The target is a response regulatory domain-containing protein from Acidimicrobiales.

Target sequence: MTDILLATDSDALADEVEAAVAGAHLLHRVRAGVDVVPAIMQVDPGLVLLDLQIGNMGGIAACLAVRQREEMGDIEPRPVALLLDREVDTFLANEARADTHLVKPLNAFQILRAVESLVTQEPSSA

Starting binder: SEKAKELEDFVGWLFDDLMDLLPNIVNELAKSGLSEEEKREKVEAEAKKLMEFFRKSVEREVKIIFN

Structure prediction before any mutation:
């Protein structure tokens, strides 16, 4: 169970992600790219999902802003995934330093598998 | 042509995606206790990274369009 931040202005995408993680994780949503870093500071999510097509500072810029703030020490590093429109856009996710990506259209299985892979830690004893 | 329009659409979209990033960084640095020289250095470094990102992105899109 972790907090997940989703950045999208698509209600359909938000509904798909909510349905996929409901009961397993808590989903928080912002509707603008400029709100991502402030929301990270407020929620301290274990995972950030960025819709490439989000407006008001787009998904690439939002990812770059997160990494820049991590480099400055203002927020702790965390997994970030970009939600892409085309497989050929994978290079954008890589260059923006996202940890992974998913290509739309998404389904619940893909979403949950990606989330669990990113937030699941190797079992270890304290 | 269709290829020219495709490139124009991509470049325009990417520019719109990125255009607020540097202003956002400048605004956040204005709230910091950094010297003006430190702020300039950080903005210059971020600007270089952003221009390189843009260059690589456009080059890749050209390859996609002229495949």
């Amino acid at each position: 169970m972790t907090d997940i931040l989703l950045a999208t202005d698509s209600d359909a995408l938000a509904d798909e992600v909510e349905a996929a993680v409901a009961g397993a994780h808590l989903l928080h949503r912002v509707r603008a790219g400029v709100d991502v870093v402030p929301a990270i500071m407020q929620v301290d999510p274990g995972l950030v999902l960025l819709d490439l097509q989000i407006g008001n500072m787009g998904g690439i810029a939002a990812c770059l802003a997160v990494r820049q703030r991590e480099e400055m020490g203002d927020i702790e590093p965390r997994p970030v995934a970009l939600l892409l429109d085309r497989e050929v856009d994978t290079f954008l996710a890589n260059e923006a330093r996202a940890d992974t990506h998913l290509v739309k259209p998404l389904n619940a299985f893909q979403i949950l598998r990606a989330v669990e892979s990113l937030v699941t830690q190797e079992p270890s004893s304290a | 042509s269709e290829k020219a329009k495709e490139l124009e659409d991509f470049v325009g979209w990417l520019f719109d995606d990125l255009m607020d990033l540097l202003p956002n960084i400048v605004n956040e640095l204005a709230k910091s206790g950094l010297s003006e020289e430190e702020k300039r250095e950080k903005v210059e470094a971020e600007a270089k990274k952003l221009m390189e990102f843009f260059r690589k992105s456009v080059e890749r899109e050209v390859k996609i369009i002229f495949n």

All structures and changes in binding described here are computational predictions, and none has been measured.

## Variant 1: F53→N

As a result of F53→N, predicted affinity decreases from that of the starting binder, which remains the incumbent (the best design so far). F53, on the binder's second helix, rests against the target's I60, L92, E95 and A96. Asparagine trades that packing for a hydrogen bond to the backbone of E95. A small polar side chain is probably a poor substitute for an aromatic ring on this largely nonpolar patch.

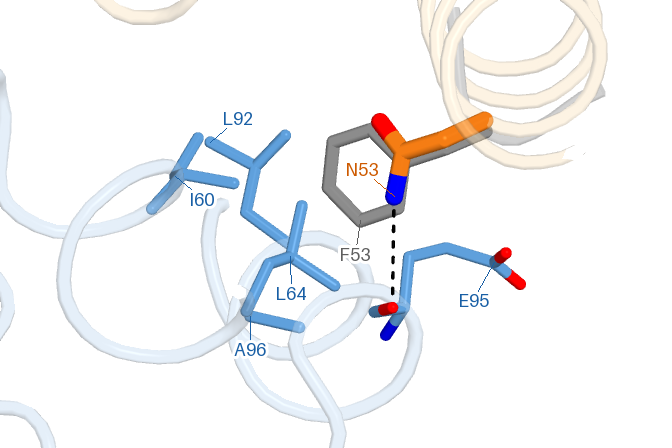
F53→N near target I60, L92, E95 and A96, with the old side chain in gray, the new one in orange and target residues in blue. Dashes in these pictures mark polar contacts in a single prediction; the text counts only contacts that most of the models share.

## Variant 2: E46→D

According to the prediction, the E46→D variant binds worse than the incumbent. E46, on the second helix, lies against target Q68 and near the like-charged E71. The shorter aspartate hydrogen-bonds to Q68 but no longer packs on it, and binder K49 loses its salt bridge to E71. Glutamate's extra length may matter more here than the new hydrogen bond.

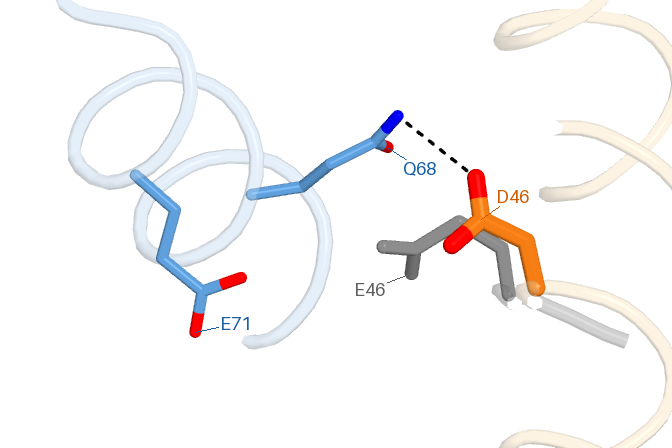
E46→D beside target Q68 and E71.

## Variant 3: D17→H

The model places D17→H below the incumbent. D17, on the binder's first helix, hydrogen-bonds to the backbone of target G59, I60 and A61, and its own backbone bonds to G58. Histidine still touches G58 and I60 but loses those bonds. The target begins a helix here, where exposed backbone NH groups typically welcome a carboxylate, so the likely cost is the loss of a helix cap.

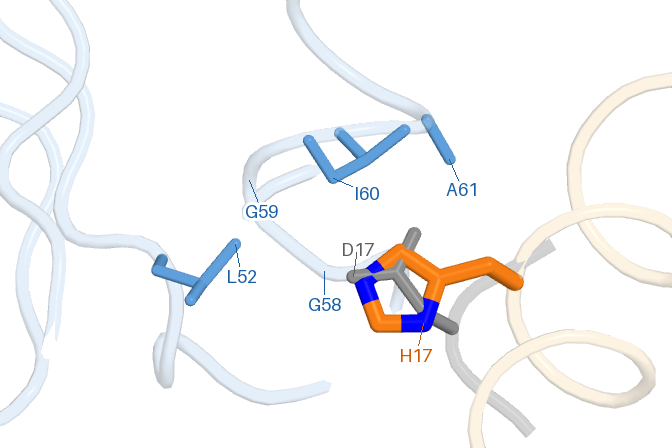
D17→H at the target stretch from G58 to A61.

## Variant 4: L21→M

With L21→M, predicted affinity holds about steady, and the incumbent stays. Leucine on the first helix contacts target L64 and A65; methionine keeps both and reaches Q68 too. Small contacts shift elsewhere: binder W13 gains target I60, for example, while binder L18 loses I60 and A61. Either aliphatic side chain seems to suit this nonpolar surface.

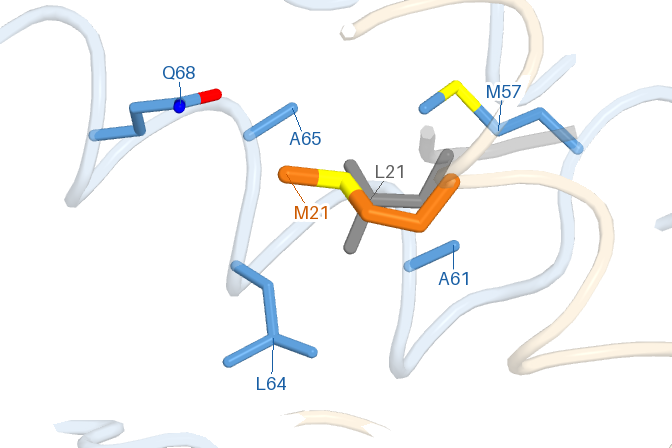
L21→M against target L64, A65 and Q68.

## Variant 5: E28→K

The E28→K variant is predicted to bind less well than the incumbent. E28, on the first helix, forms a salt bridge with target R69. Lysine finds a different partner in target D74 and touches M72, but also brings a positive charge close to R69. That repulsion may outweigh the new contacts.

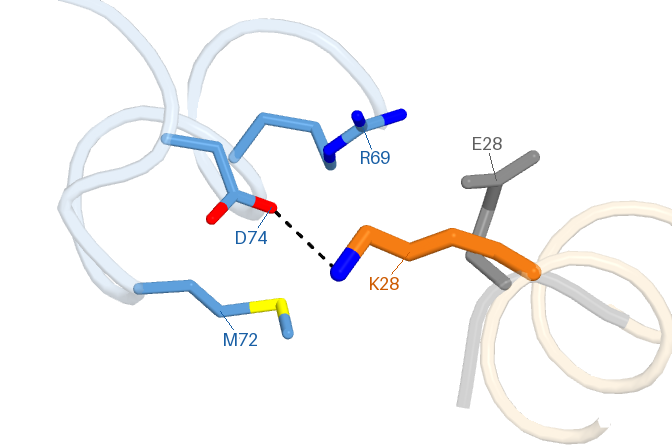
E28→K among target R69, M72 and D74.

## Variant 6: D20→T

Modelled against the target, D20→T falls below the incumbent. Aspartate and threonine both touch target M57 from the first helix, and binder N24 now touches it as well, so the contacts do not explain the drop. Losing the negative charge, or placing a β-branched residue in a helix, could be responsible.

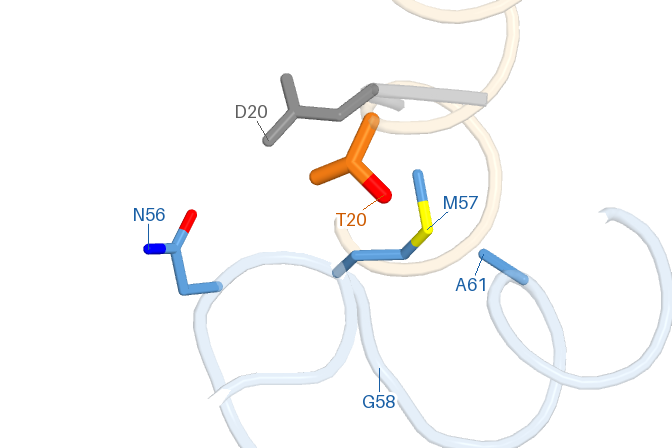
D20→T near target N56, M57 and G58.

## Variant 7: D20→E

After D20→E, expected affinity is essentially unchanged, so the swap is not kept. Glutamate preserves both the charge and the contact with target M57. Farther off, binder F10 gains target F91 while binder I64 loses V88. Taken with the threonine result, this suggests that position 20 is comfortable with an acidic side chain of either length.

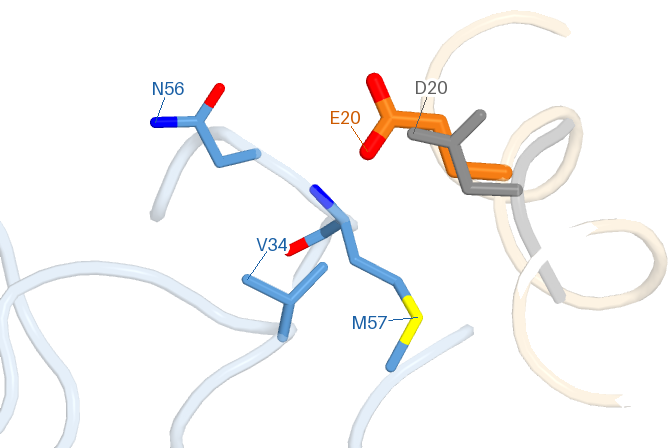
D20→E near target V34, N56 and M57.

## Variant 8: N24→F

The prediction has N24→F binding better than the incumbent, and this variant takes its place. N24, on the first helix, has no consistent contact with the target. Phenylalanine reaches target V34, V37, M57 and A65. The gain most likely comes from covering a hydrophobic patch that the small, polar asparagine leaves largely unused.

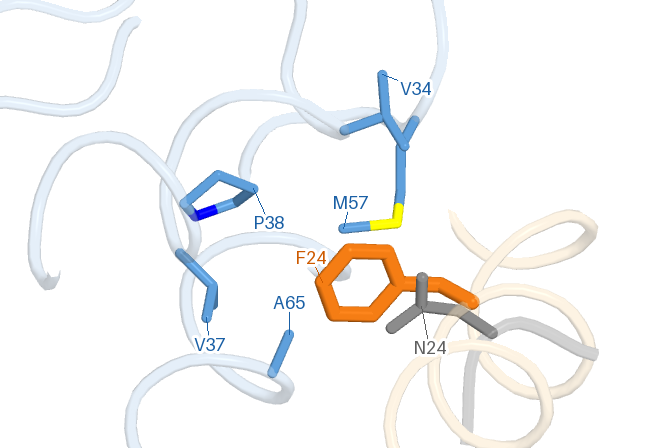
N24→F with target V34, V37, M57 and A65.

## Variant 9: D17→L

D17→L lands far below the new incumbent in predicted binding. The model cannot place this variant on the target with confidence, so its contacts are unknown. Leucine is close to aspartate in shape but has no side-chain oxygen to accept hydrogen bonds from the backbone of target G59, I60 and A61. Filling the space is apparently not enough.

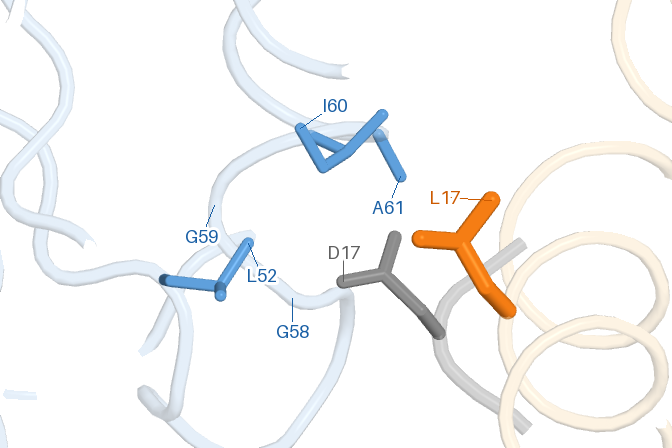
D17→L near target L52 and G58 to A61.

## Variant 10: D17→F

With D17→F, computed affinity drops sharply, and again no reliable bound arrangement emerges. Phenylalanine cannot take over aspartate's hydrogen bonds to the start of the target helix, and its ring may crowd the site. An aromatic side chain that helps over a nonpolar patch seems ill suited to facing polar backbone.

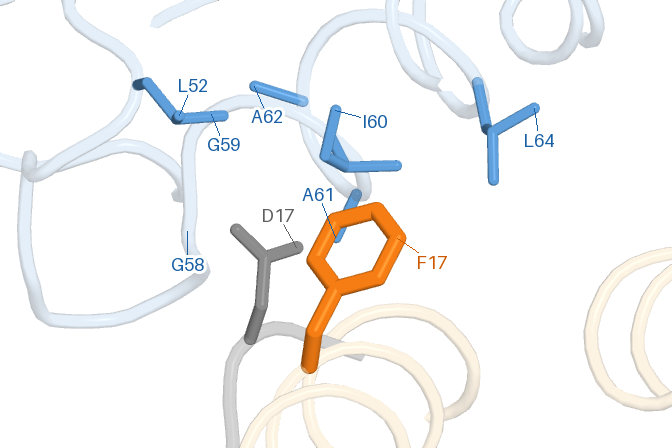
D17→F laid onto the earlier design's pose, near target L52 and G58 to A62.

## Variant 11: D17→P

The D17→P variant is expected to bind far worse than the incumbent. Proline touches only target M57, and all the hydrogen bonds of D17 disappear. Binder L18 also loses target I60, and binder F24 loses V34. Proline may distort the first helix, but what the swaps at position 17 share is removal of the capping carboxylate, which points to that as the common cause.

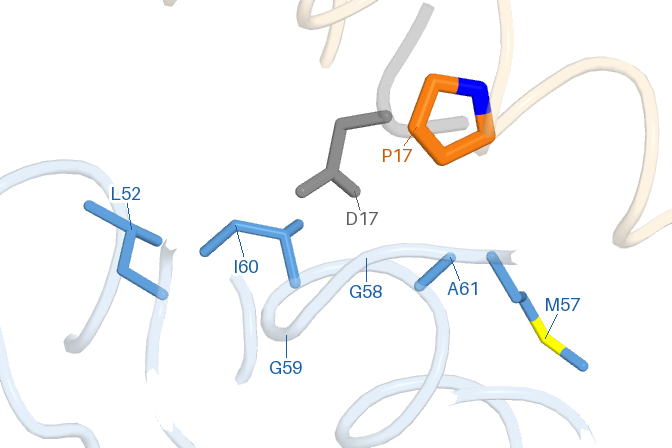
D17→P near target M57 and G58 to A61.

## Variant 12: L29→F

The model puts L29→F behind the incumbent. L29, on the first helix, leans on target M72, and phenylalanine does the same without finding another partner. Meanwhile binder E46 loses its packing on target Q68. The larger ring may disturb the neighboring side chains, though the contacts offer only a hint of this.

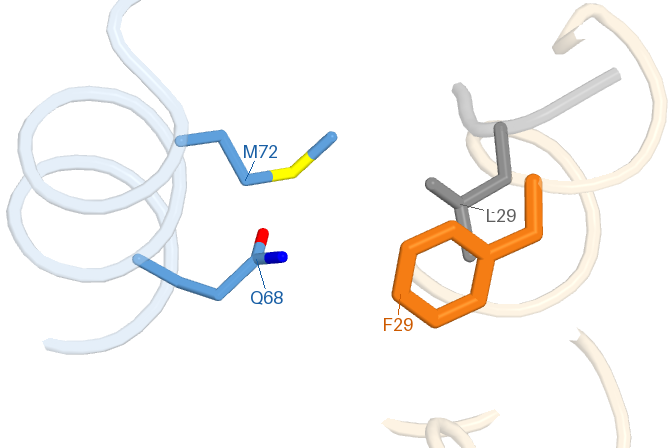
L29→F beside target Q68 and M72.

## Variant 13: E28→G

Following E28→G, predicted affinity increases, and the swap joins N24→F in the incumbent. Glycine gives up the salt bridge to target R69 and hardly meets that residue at all; binder I64 also loses target F91. The contacts therefore do not account for the gain. The salt bridge is evidently dispensable in this design, which suggests that lysine's earlier problem is the charge or bulk it adds near R69.

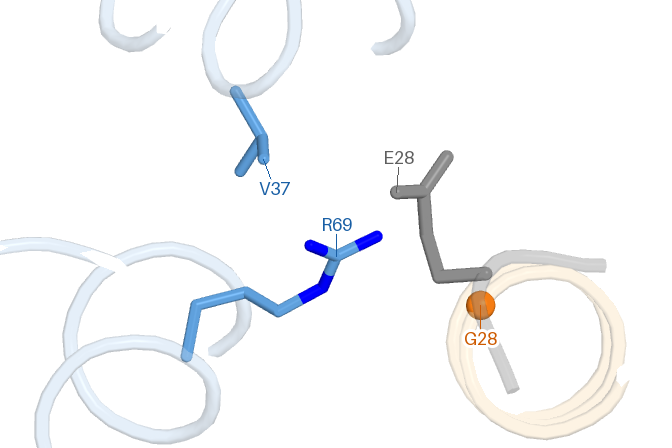
E28→G near target V37 and R69.

## Variant 14: R60→H

By the prediction, R60→H binds better than the incumbent, and it is carried forward with N24→F/E28→G. Position 60, late in the second helix, rests on target F91 as either arginine or histidine. A compact ring may fit against the phenylalanine better than a long, flexible, charged side chain, but the unchanged contacts leave the reason open.

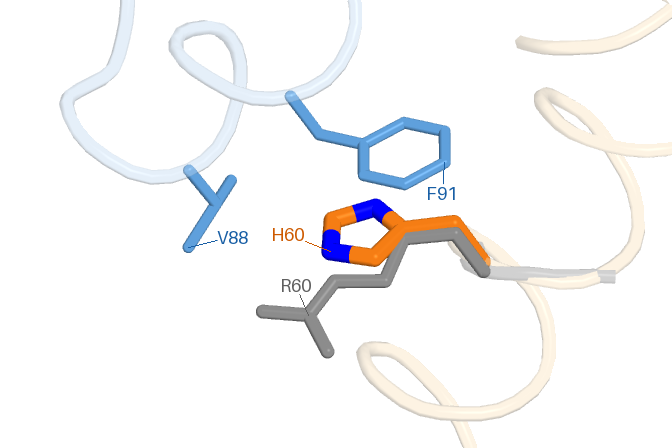
R60→H beside target V88 and F91.

## Variant 15: V62→A

V62→A comes out roughly level with the incumbent in the model and is not adopted. Neither valine nor alanine makes a lasting contact with the target from this spot on the second helix, which is consistent with the lack of effect.

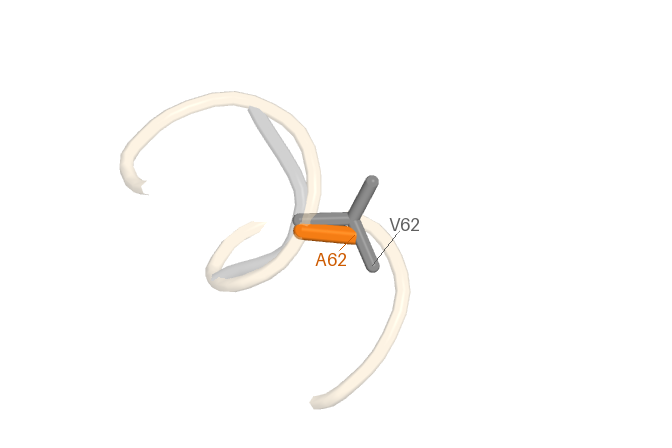
V62→A, with no target residue close enough to be drawn.

## Variant 16: E46→Y

As a result of E46→Y, predicted affinity falls steeply, and the incumbent stands. Tyrosine keeps the contact with target Q68 and removes the like-charge pairing with E71, which looks favorable locally. However, binder D17 shifts, losing its hydrogen bond to target G59 and its packing on I60, and bonding to G58 in a different way. The bulky ring may nudge the binder out of its preferred fit. Since aspartate also does worse, position 46 appears sensitive to side-chain size and shape.

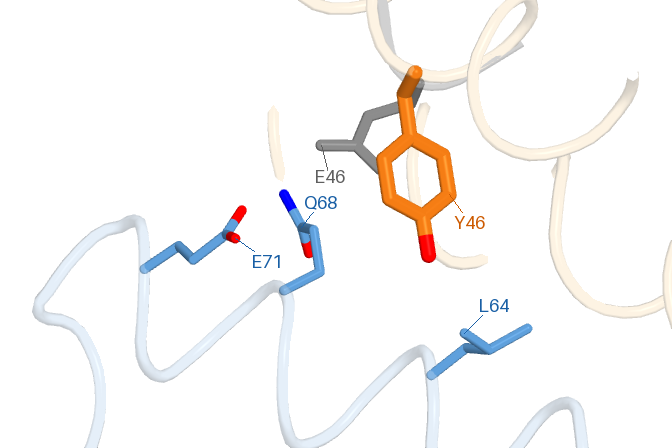
E46→Y among target L64, Q68 and E71.

## What the target favors

The best design overall is N24→F/E28→G/R60→H. It is predicted to bind far better than the starting binder, with a confidently modelled interface.

Final binder: SEKAKELEDFVGWLFDDLMDLLPFIVNGLAKSGLSEEEKREKVEAEAKKLMEFFRKSVEHEVKIIFN

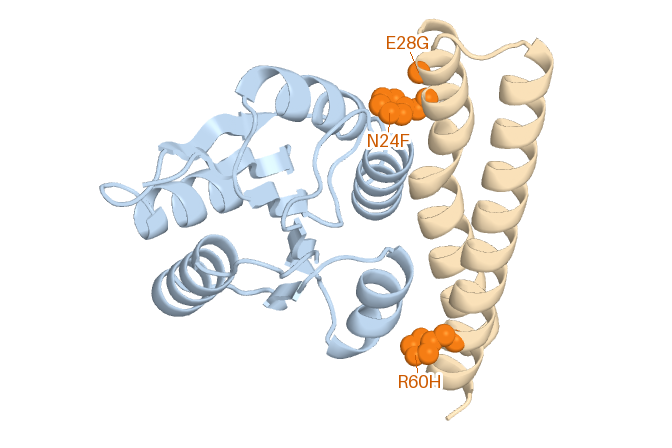
The whole final complex, with the target in pale blue, the binder in pale orange and side chains that differ from the start as orange spheres.

Above all, the predictions favor aspartate at binder position 17, hydrogen-bonded to the backbone of target G59, I60 and A61. Histidine there weakens predicted binding, and leucine, phenylalanine and proline weaken it greatly.

Around that anchor, the model favors hydrophobic packing: phenylalanine at binder position 24 over target V34, V37, M57 and A65, phenylalanine at 53 against I60 and A96, and leucine or methionine at 21 against L64 and A65. Binder W13, L18, I25 and I64 add nonpolar contacts, and binder K49, K56 and E61 pair with target E71, E95 and R86, though no swap tests these residues directly.

Elsewhere on the binder, the predictions prefer glycine at 28, histidine at 60 beside target F91, glutamate at 46 beside target Q68, and an acidic residue at 20, while 62 accepts valine or alanine. They argue against lysine at 28 near target R69, threonine at 20, asparagine at 53, aspartate at 46, and aromatic bulk at 29 or 46. In these models, a large ring pays off where there is an unused hydrophobic patch to cover.